The target is an isochorismatase-like domain-containing protein, or possibly a single domain of it, with the sequence: MTKQALIIIDIQNDYFKGGNMELFKPEATLENVLQLEQRFKKDNQPILYIQHINEDSNAGFFIEGTEGVELRKELNPSEKDDIIVKHYPNSFLDTNLQSKLKELDAEQLVICGMMTHMCIDSTTRAAAELGYQPILIEDATATRSLEYSENKVNAEQVQTSFIAALQAFAQVESTNTFLK

The site is a largely polar surface of loops, flanked by short helical and strand segments. It is approached by a 73-residue minibinder, which starts as: VLTPAEQRELDAITDPDEREFFAEYFEQRAAYRAGEPVEPFVPSSQANLSDARKEELRKRLRRFALRLQRLEQ

The predicted pose of the binder on its target:
């Protein structure tokens, strides 16, 4: 059977109510992430937790030492589960993620987390290019509205657009389809 | 102002260098709760620590922060 690892990207307090970068309906996404987490724990399959820390003082969110940068309390990493810090959207860039995946002999990455248009997009494309056969769990991701010049794209349109493009790189599934 | 959970955890640290590092972390955490602008965490206590020691303490902080959130109800 294909060896899978769950990658939970940037489920951190600043993306939730009261945070400095609240996303669209982040709690619904969290519920799906927690179902994936529970399944992988039950099946004793590897889980990697990615935590983004912004080193640029102008970023305004995910600043070390703040509650905003902390992983959501509902997440339950065990002592054996890795928490990997990143400073760029691509979870592989300047991290030990690939070395950890090699230690786990991971062949396929199940990807969930935030934000769809940034860290999820970058990491999913990188995983595909590195040969990891990503499965992207589309309703376990979340984003926000974006604007370019005076053109605003609401969060649902951003989500749909990025998921559509990411089909070229990953198998896309809902949480329920993945969990059966 | 530290939460009761933060104070209990700080009081439990026996290594003076570790306690000072965590105390500065908790002070920044408290400033954030009070709505104060905060900069990236660069505590003065890390100035005398090796790179390996700083990384070790930061790894512990990350798991520690998750535990603190669960204790703070």
């Amino acid at each position: 059977m294909t060896k899978q690892a769950l990658i939970i990207i940037d489920i951190q307090n600043d993306y939730f109510k009261g945070g400095n970068m609240e996303l669209f309906k982040p709690e619904a996404t969290l519920e799906n992430v927690l179902q994936l987490e529970q399944r992988f724990k039950k099946d004793n399959q590897p889980i990697l937790y990615i935590q983004h820390i912004n080193e640029d003082s102008n970023a305004g969110f995910f600043i070390e030492g703040t509650e905003g940068v902390e992983l959501r309390k509902e997440l339950n990493p065990s002592e054996k589960d890795d928490i990997i810090v990143k400073h760029y959207p691509n979870s592989f860039l300047d991290t030990n993620l690939q070395s950890k995946l090699k230690e786990l002999d991971a062949e396929q990455l199940v990807i969930c987390g935030m934000m769809t248009h940034m860290c999820i997009d970058s990491t999913t494309r990188a995983a595909a290019e590195l040969g990891y056969q990503p499965i992207l769990i589309e309703d376990a991701t979340a984003t926000r509205s974006l604007e370019y010049s005076e053109n605003k794209v609401n969060a649902e349109q951003v989500q749909t657009s990025f998921i559509a493009a990411l089909q070229a790189f990953a198998q896309v599934e809902s949480t329920n389809t993945f969990l059966k | 102002v530290l939460t009761p959970a933060e104070q209990r955890e700080l009081d439990a640290i026996t290594d003076p260098d570790e306690r000072e590092f965590f105390a500065e972390y908790f002070e920044q955490r408290a400033a954030y709760r009070a709505g104060e602008p905060v900069e990236p965490f660069v505590p003065s206590s890390q100035a005398n620590l090796s790179d390996a020691r700083k990384e070790e303490l930061r790894k512990r902080l990350r798991r520690f922060a998750l535990r603190l959130q669960r204790l703070e109800q």

Binder helix 2 and the following loop lie against the target's acidic stretch from E64 to E70. Binder helix 3 crosses target L71 to P77 and reaches the strand residues Q51, I83 and V85. All structures and outcomes described here are computed from models of the interface, and none is measured. Each step modifies the incumbent, the best design so far, and is compared with it.

Step 1 combines P40N and A65K. Binder P40, in the loop, rests against target S57, and A65, in helix 3, against target E70. The variant is predicted to bind worse and is discarded. The model cannot place it reliably, so its contacts are unknown. Losing proline may loosen the loop, or lysine may be too long for the space beside E70 despite its complementary charge.

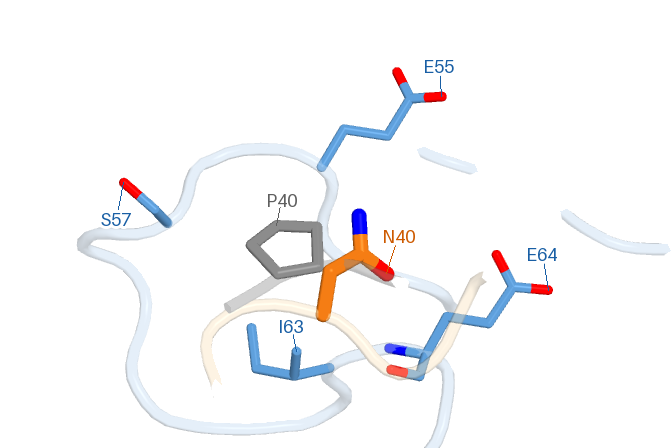
P40N, laid onto the earlier design's pose near target E55, S57, I63 and E64, with the old side chain gray, the new one orange and target residues blue. These views use one predicted model apiece and draw its polar contacts as dashes; the text goes by what most predictions agree on, which may be fewer bonds.

Step 2 makes the single change L66I in helix 3, where the leucine packs against target L71, K73 and P77. Predicted binding is improved, and the variant becomes the incumbent. Isoleucine keeps the same partners. Binder R62 gains a contact with target I83, while Y32 loses its hydrogen bond to target D14, and both Y32 and R33 stop packing against target E67. Branching closer to the backbone may suit this nonpolar patch and seat the helix a little differently.

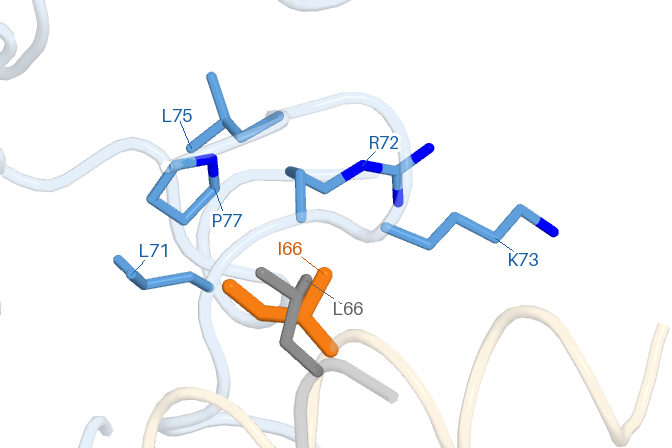
L66I among target L71, R72, K73, L75 and P77.

Step 3 pairs Y32L with R62Y. Binder Y32 touches target T66, and R62 lies across target Q51, I83 and V85. By the model, this variant is far less likely to bind, and it is dropped. No dependable pose emerges. Leucine offers less surface than tyrosine at 32, and a rigid, neutral ring at 62 lacks the flexibility and charge of arginine near target E64. Either could be responsible.

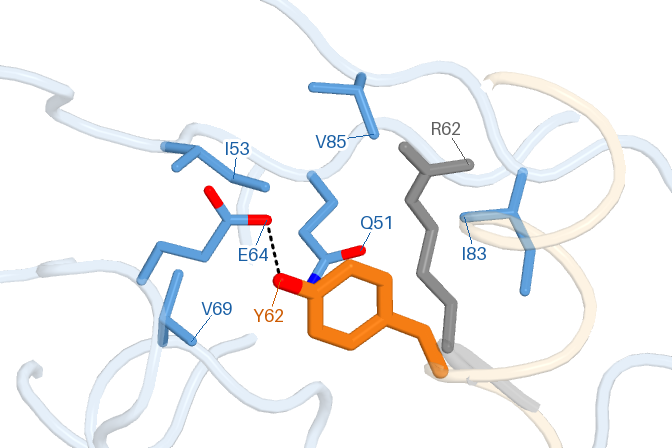
R62Y with target Q51, I53, E64, V69, I83 and V85.

Step 4 introduces V42Q and A65V. Binder V42, in the loop, has no lasting contact with the target, and A65 touches target E70. The pair is predicted to bind better, and both changes are carried forward. Q42 remains off the interface and V65 still packs against E70, although binder R62 loses its contact with target Q51 and Q69 its hydrogen bond to E70. Valine may cover the aliphatic part of the glutamate more fully than alanine, but a contribution from Q42 cannot be excluded.

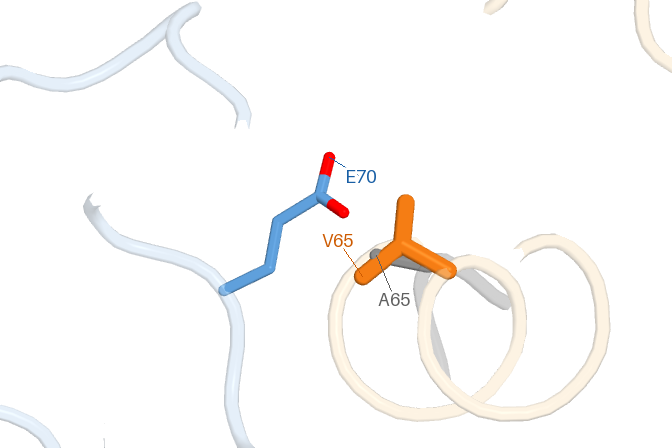
A65V beside target E70.

Step 5 tests D51E and Q69R, both in helix 3. Binder D51 makes no regular contact, whereas Q69 hydrogen-bonds to target N13 and the backbone of L71, and packs against K73. Predicted binding is sharply reduced, so the incumbent stands. The variant has no reliable placement. Q69R is the likelier cause, since a glutamine amide can both donate and accept hydrogen bonds, while arginine only donates, needs more room and brings positive charge toward target K73.

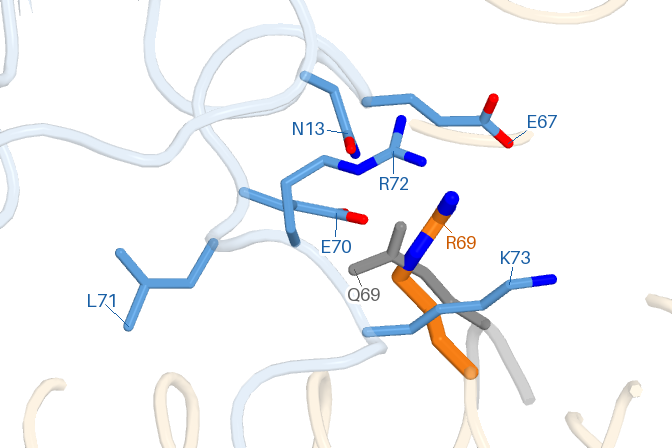
Q69R with target N13, E67, E70, L71, R72 and K73.

Step 6 brings in S45N and R63K. Binder S45 sits in the loop without a stable target partner. R63, in helix 3, hydrogen-bonds to the backbone of target S78 and D81 and packs against E79 and I83. The model rates the variant more likely to bind, making it the incumbent. N45 forms no steady contact, while K63 keeps the backbone bonds and the I83 contact and also bonds to the backbone of E79. Elsewhere, binder P40 meets target S57, F41 forms a backbone-to-backbone hydrogen bond with target E64, and Q69 recovers its bond to target E70, though V38 leaves target I63 and T66. Lysine appears to serve the loop's carbonyls well, but the gain could belong to either change.

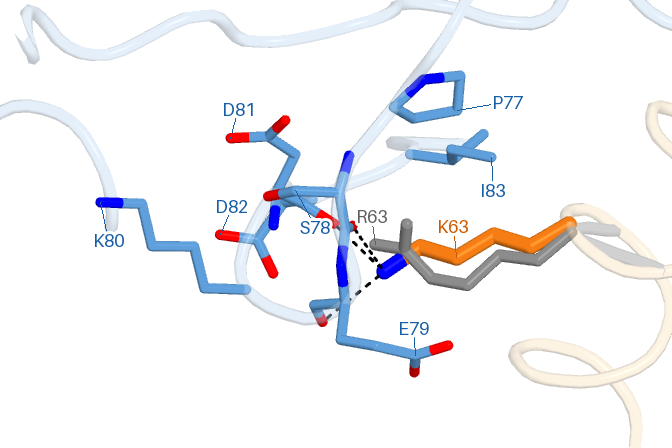
R63K beside the target segment from P77 to I83.

Step 7 changes one residue in helix 2, Y25Q. The tyrosine lies on target G65 and hydrogen-bonds to E70. The variant is predicted to bind much worse and is set aside. The model no longer settles on a pose. Glycine leaves the target backbone exposed, and a flat ring probably covers it in a way that flexible glutamine cannot, even though glutamine can also form hydrogen bonds.

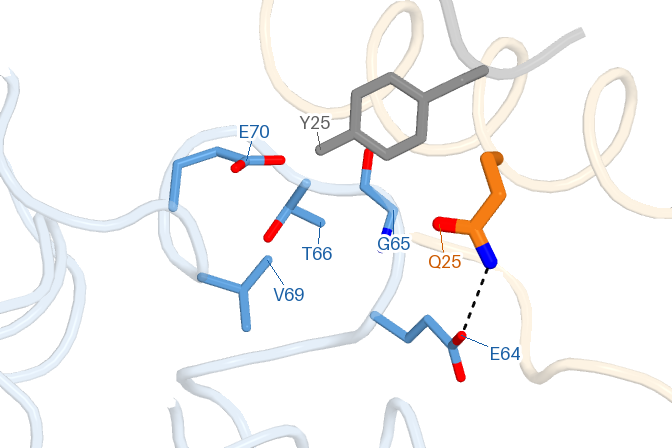
Y25Q near target E64, G65, T66, V69 and E70.

Step 8 replaces two arginines, through R29D and R62L. Binder R29 forms salt bridges with target E67 and E70, packs against E67 and shares a backbone hydrogen bond with G65. R62 rests on target I83 and V85. Predicted binding falls steeply, and neither change is kept. The resulting pose is too uncertain to read. Aspartate at 29 would face two glutamates with a like charge, a plausible cause in itself, and leucine at 62 gives up both reach and charge.

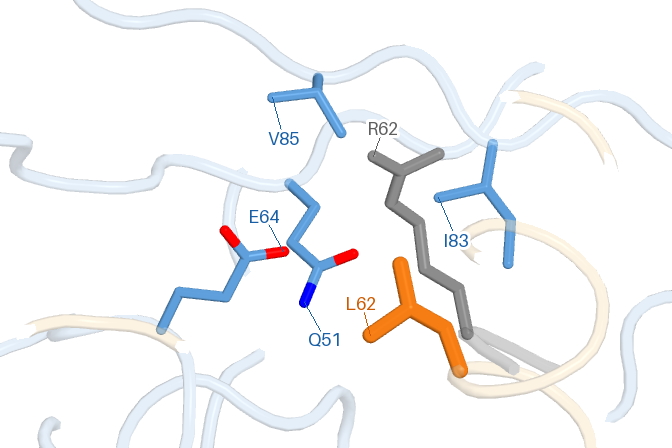
R62L, laid onto the earlier design's pose, with target Q51, E64, I83 and V85.

Step 9 applies K63R and F64L. Binder K63 bonds to the backbone of target S78, E79 and D81 and touches I83, while its neighbor F64 has no steady target contact. This variant is predicted to bind better and takes over as incumbent. R63 retains the S78, D81 and I83 contacts, and L64 stays off the interface. Binder Y32 and R33 pack against target E67 again, and V38 returns to T66. Position 63 thus seems to accept either long cation. With arginine restored, the net advance since step 4 lies in S45N and F64L, which may act indirectly through the binder's own conformation.

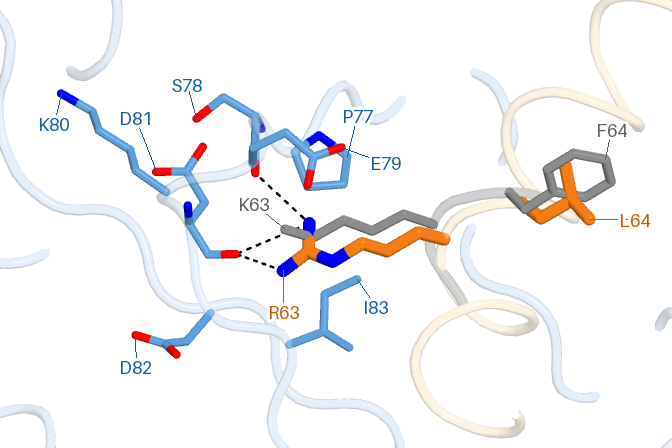
K63R and F64L, with the target segment from P77 to I83.

Step 10 makes V1Q at the binder's N terminus, where the valine has no regular target partner. Predicted binding is essentially unchanged, and the incumbent is retained. Glutamine likewise finds no partner, consistent with a position away from the site. The contact between binder V38 and target T66 disappears at no evident cost.

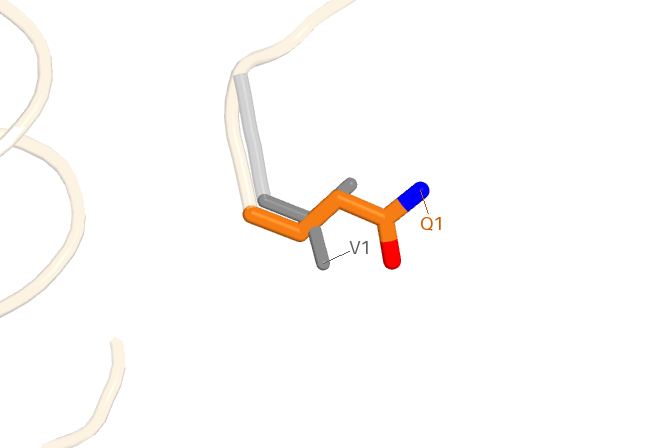
V1Q, with no target residue close enough to be drawn.

Step 11 couples R63N with Q73K. Binder R63 bonds to the backbone of target S78 and D81 and packs against I83, and the C-terminal Q73 only grazes target K73. The variant is much less likely to bind, by the model, and is rejected. N63 merely brushes target P77 and I83, and the new terminal lysine remains in marginal contact with target K73. Binder R62 loses its salt bridge to target E64 and V38 its T66 contact, although R62 gains packing on target I83 and R70 a bond to target N76. Asparagine is probably too short to reach the carbonyls that arginine and lysine both engage, and repulsion between the two lysines may add to the loss.

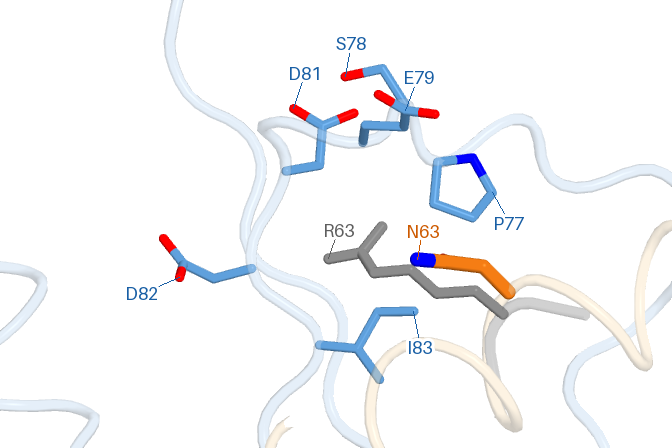
R63N with target P77, S78, E79, D81, D82 and I83.

Step 12 consists of E20R in helix 2 and D51P in helix 3. Neither original residue has a steady contact with the target. Predicted binding is greatly reduced, and the incumbent holds. The replacements also stay off the interface, yet the salt bridge from binder R62 to target E64 is lost, along with the V38 contact with target T66. The contacts do not explain so large a drop, which may reflect altered charge or backbone geometry within the binder.

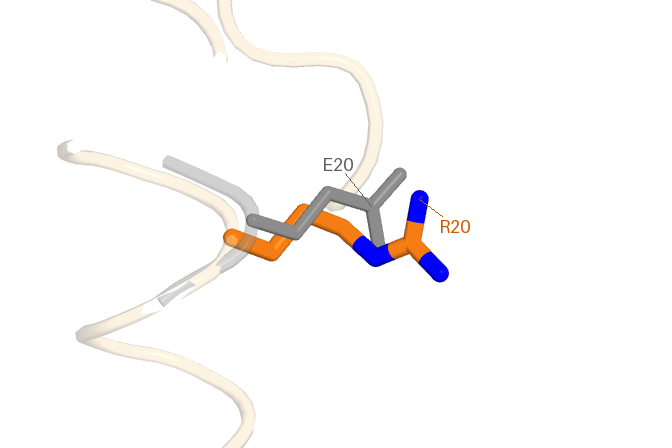
E20R, with no target residue near enough to appear.

Step 13 tries E39G and R60K. Binder E39, in the loop, hydrogen-bonds to target S57, and R60 has no consistent partner on the target. The variant is predicted to bind worse and is not adopted. G39 only skims target S57, I63 and E64, K60 makes no steady contact, and binder V38 again leaves target T66. Glycine removes the hydrogen-bonding side chain and may make the loop more mobile, which seems a likelier cause than the conservative change at 60.

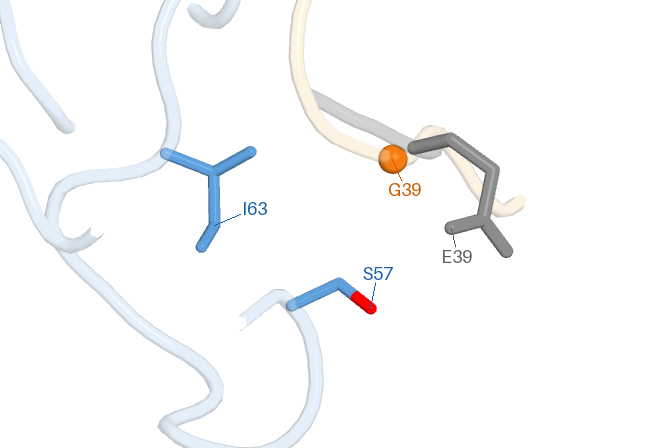
E39G near target S57 and I63.

Step 14 makes L61I at a helix 3 position with no lasting target contact. The model finds the variant about as likely to bind as the incumbent, which stays. I61 also remains clear of the target, and only the contact of binder V38 with target T66 is lost. The exchange made in step 2 thus has little effect here, presumably because this side chain has no target surface to fit.

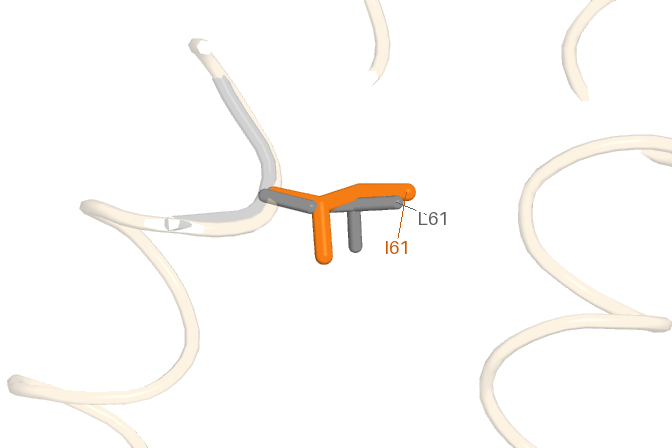
L61I, with no target residue within drawing distance.

Step 15 makes L2I near the N terminus, where the leucine does not engage the target. Predicted binding shows no appreciable change, so the incumbent is kept. I2 has no steady partner either. Binder Q73 gains a hydrogen bond to target K73 and V38 loses target T66, and both look like minor variations at the edge of the interface.

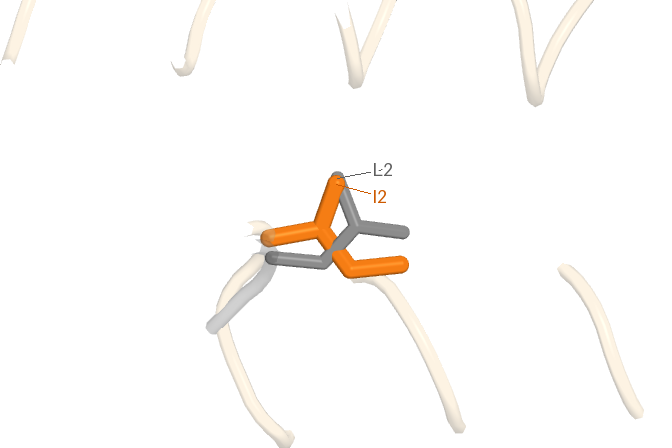
L2I, with no target residue close enough to be shown.

Step 16 combines E39G with N48R. Binder E39 holds its hydrogen bond to target S57, while N48, also in the loop, has no regular contact. Predicted binding is reduced, and the variant is discarded. G39 makes only glancing contact with target I63 and E64, and R48 finds no steady partner. Salt bridges from binder R29 to target E67 and from binder R62 to target E64 are lost. A similar decline with a different companion change points to E39G, although it is never tested alone.

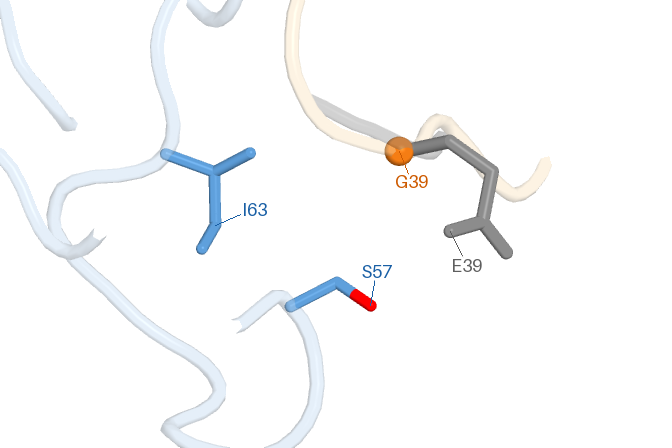
E39G beside target S57 and I63.

Step 17 joins R58W and Q69I in helix 3. Binder R58 forms a salt bridge with target E64. Q69 hydrogen-bonds to target N13, E70 and the backbone of L71, and packs against K73. The variant is predicted to bind far worse and is dropped. It cannot be positioned with confidence. Tryptophan cannot replace the ion pair, nor can the isoleucine side chain form hydrogen bonds, so either change could account for the loss.

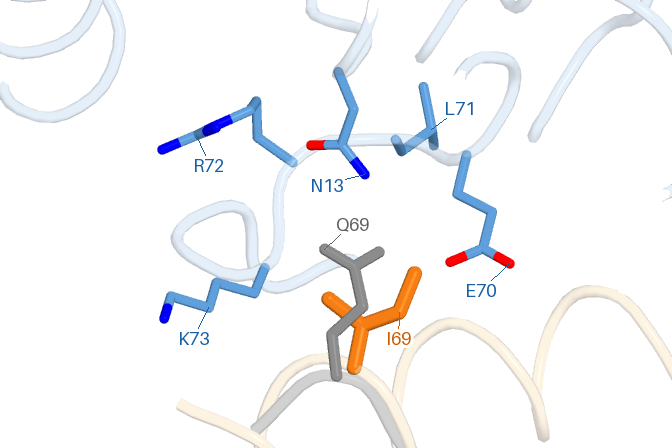
Q69I, laid onto the earlier design's pose, with target N13, E70, L71, R72 and K73.

The best design overall comes from step 9 and carries V42Q, S45N, F64L, A65V and L66I, with position 63 back at arginine. It is predicted to bind far better than the start, and its interface is modelled with confidence. Its sequence is: VLTPAEQRELDAITDPDEREFFAEYFEQRAAYRAGEPVEPFQPSNQANLSDARKEELRKRLRRLVIRLQRLEQ

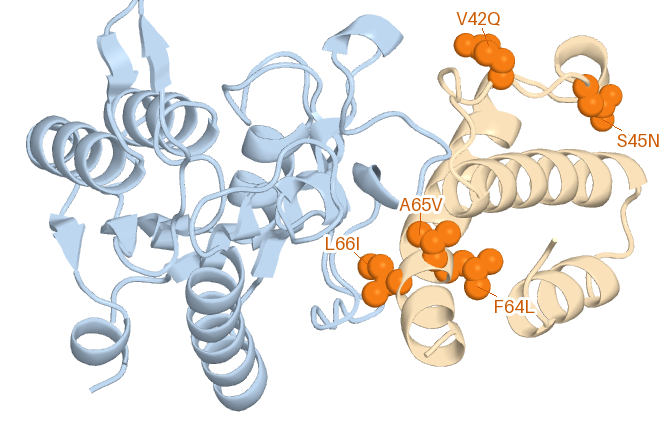
The final complex, with the target pale blue, the binder pale orange and side chains that differ from the start as orange spheres.

For this target, the predictions favor positive charge facing the acidic stretch, with binder R29 and R33 at target E67, R29 also at E70, and R58 and R62 at E64. They favor an aromatic ring at binder position 25 over target G65, a long cation at 63 for the backbone of target S78 and D81, and glutamine at 69 among target N13, E70 and L71. Compact branched side chains suit the middle of helix 3, with isoleucine at 66 against target L71, K73 and P77, and valine at 65 against E70. Binder Y32 on target T66 and E67, and E39 and P40 beside target S57, also appear worth keeping.

The predictions argue against glutamine at 25 and, less certainly because these changes come in pairs, against an acid at 29, glycine at 39, neutral residues at 58 and 62, a short side chain at 63, lysine at 65, and arginine or isoleucine at 69. Positions 1, 2 and 61 tolerate the changes tried, and the V38 contact with target T66 seems dispensable. Other positions off the interface still call for care, since changing 20 and 51 together is enough to reduce predicted binding sharply.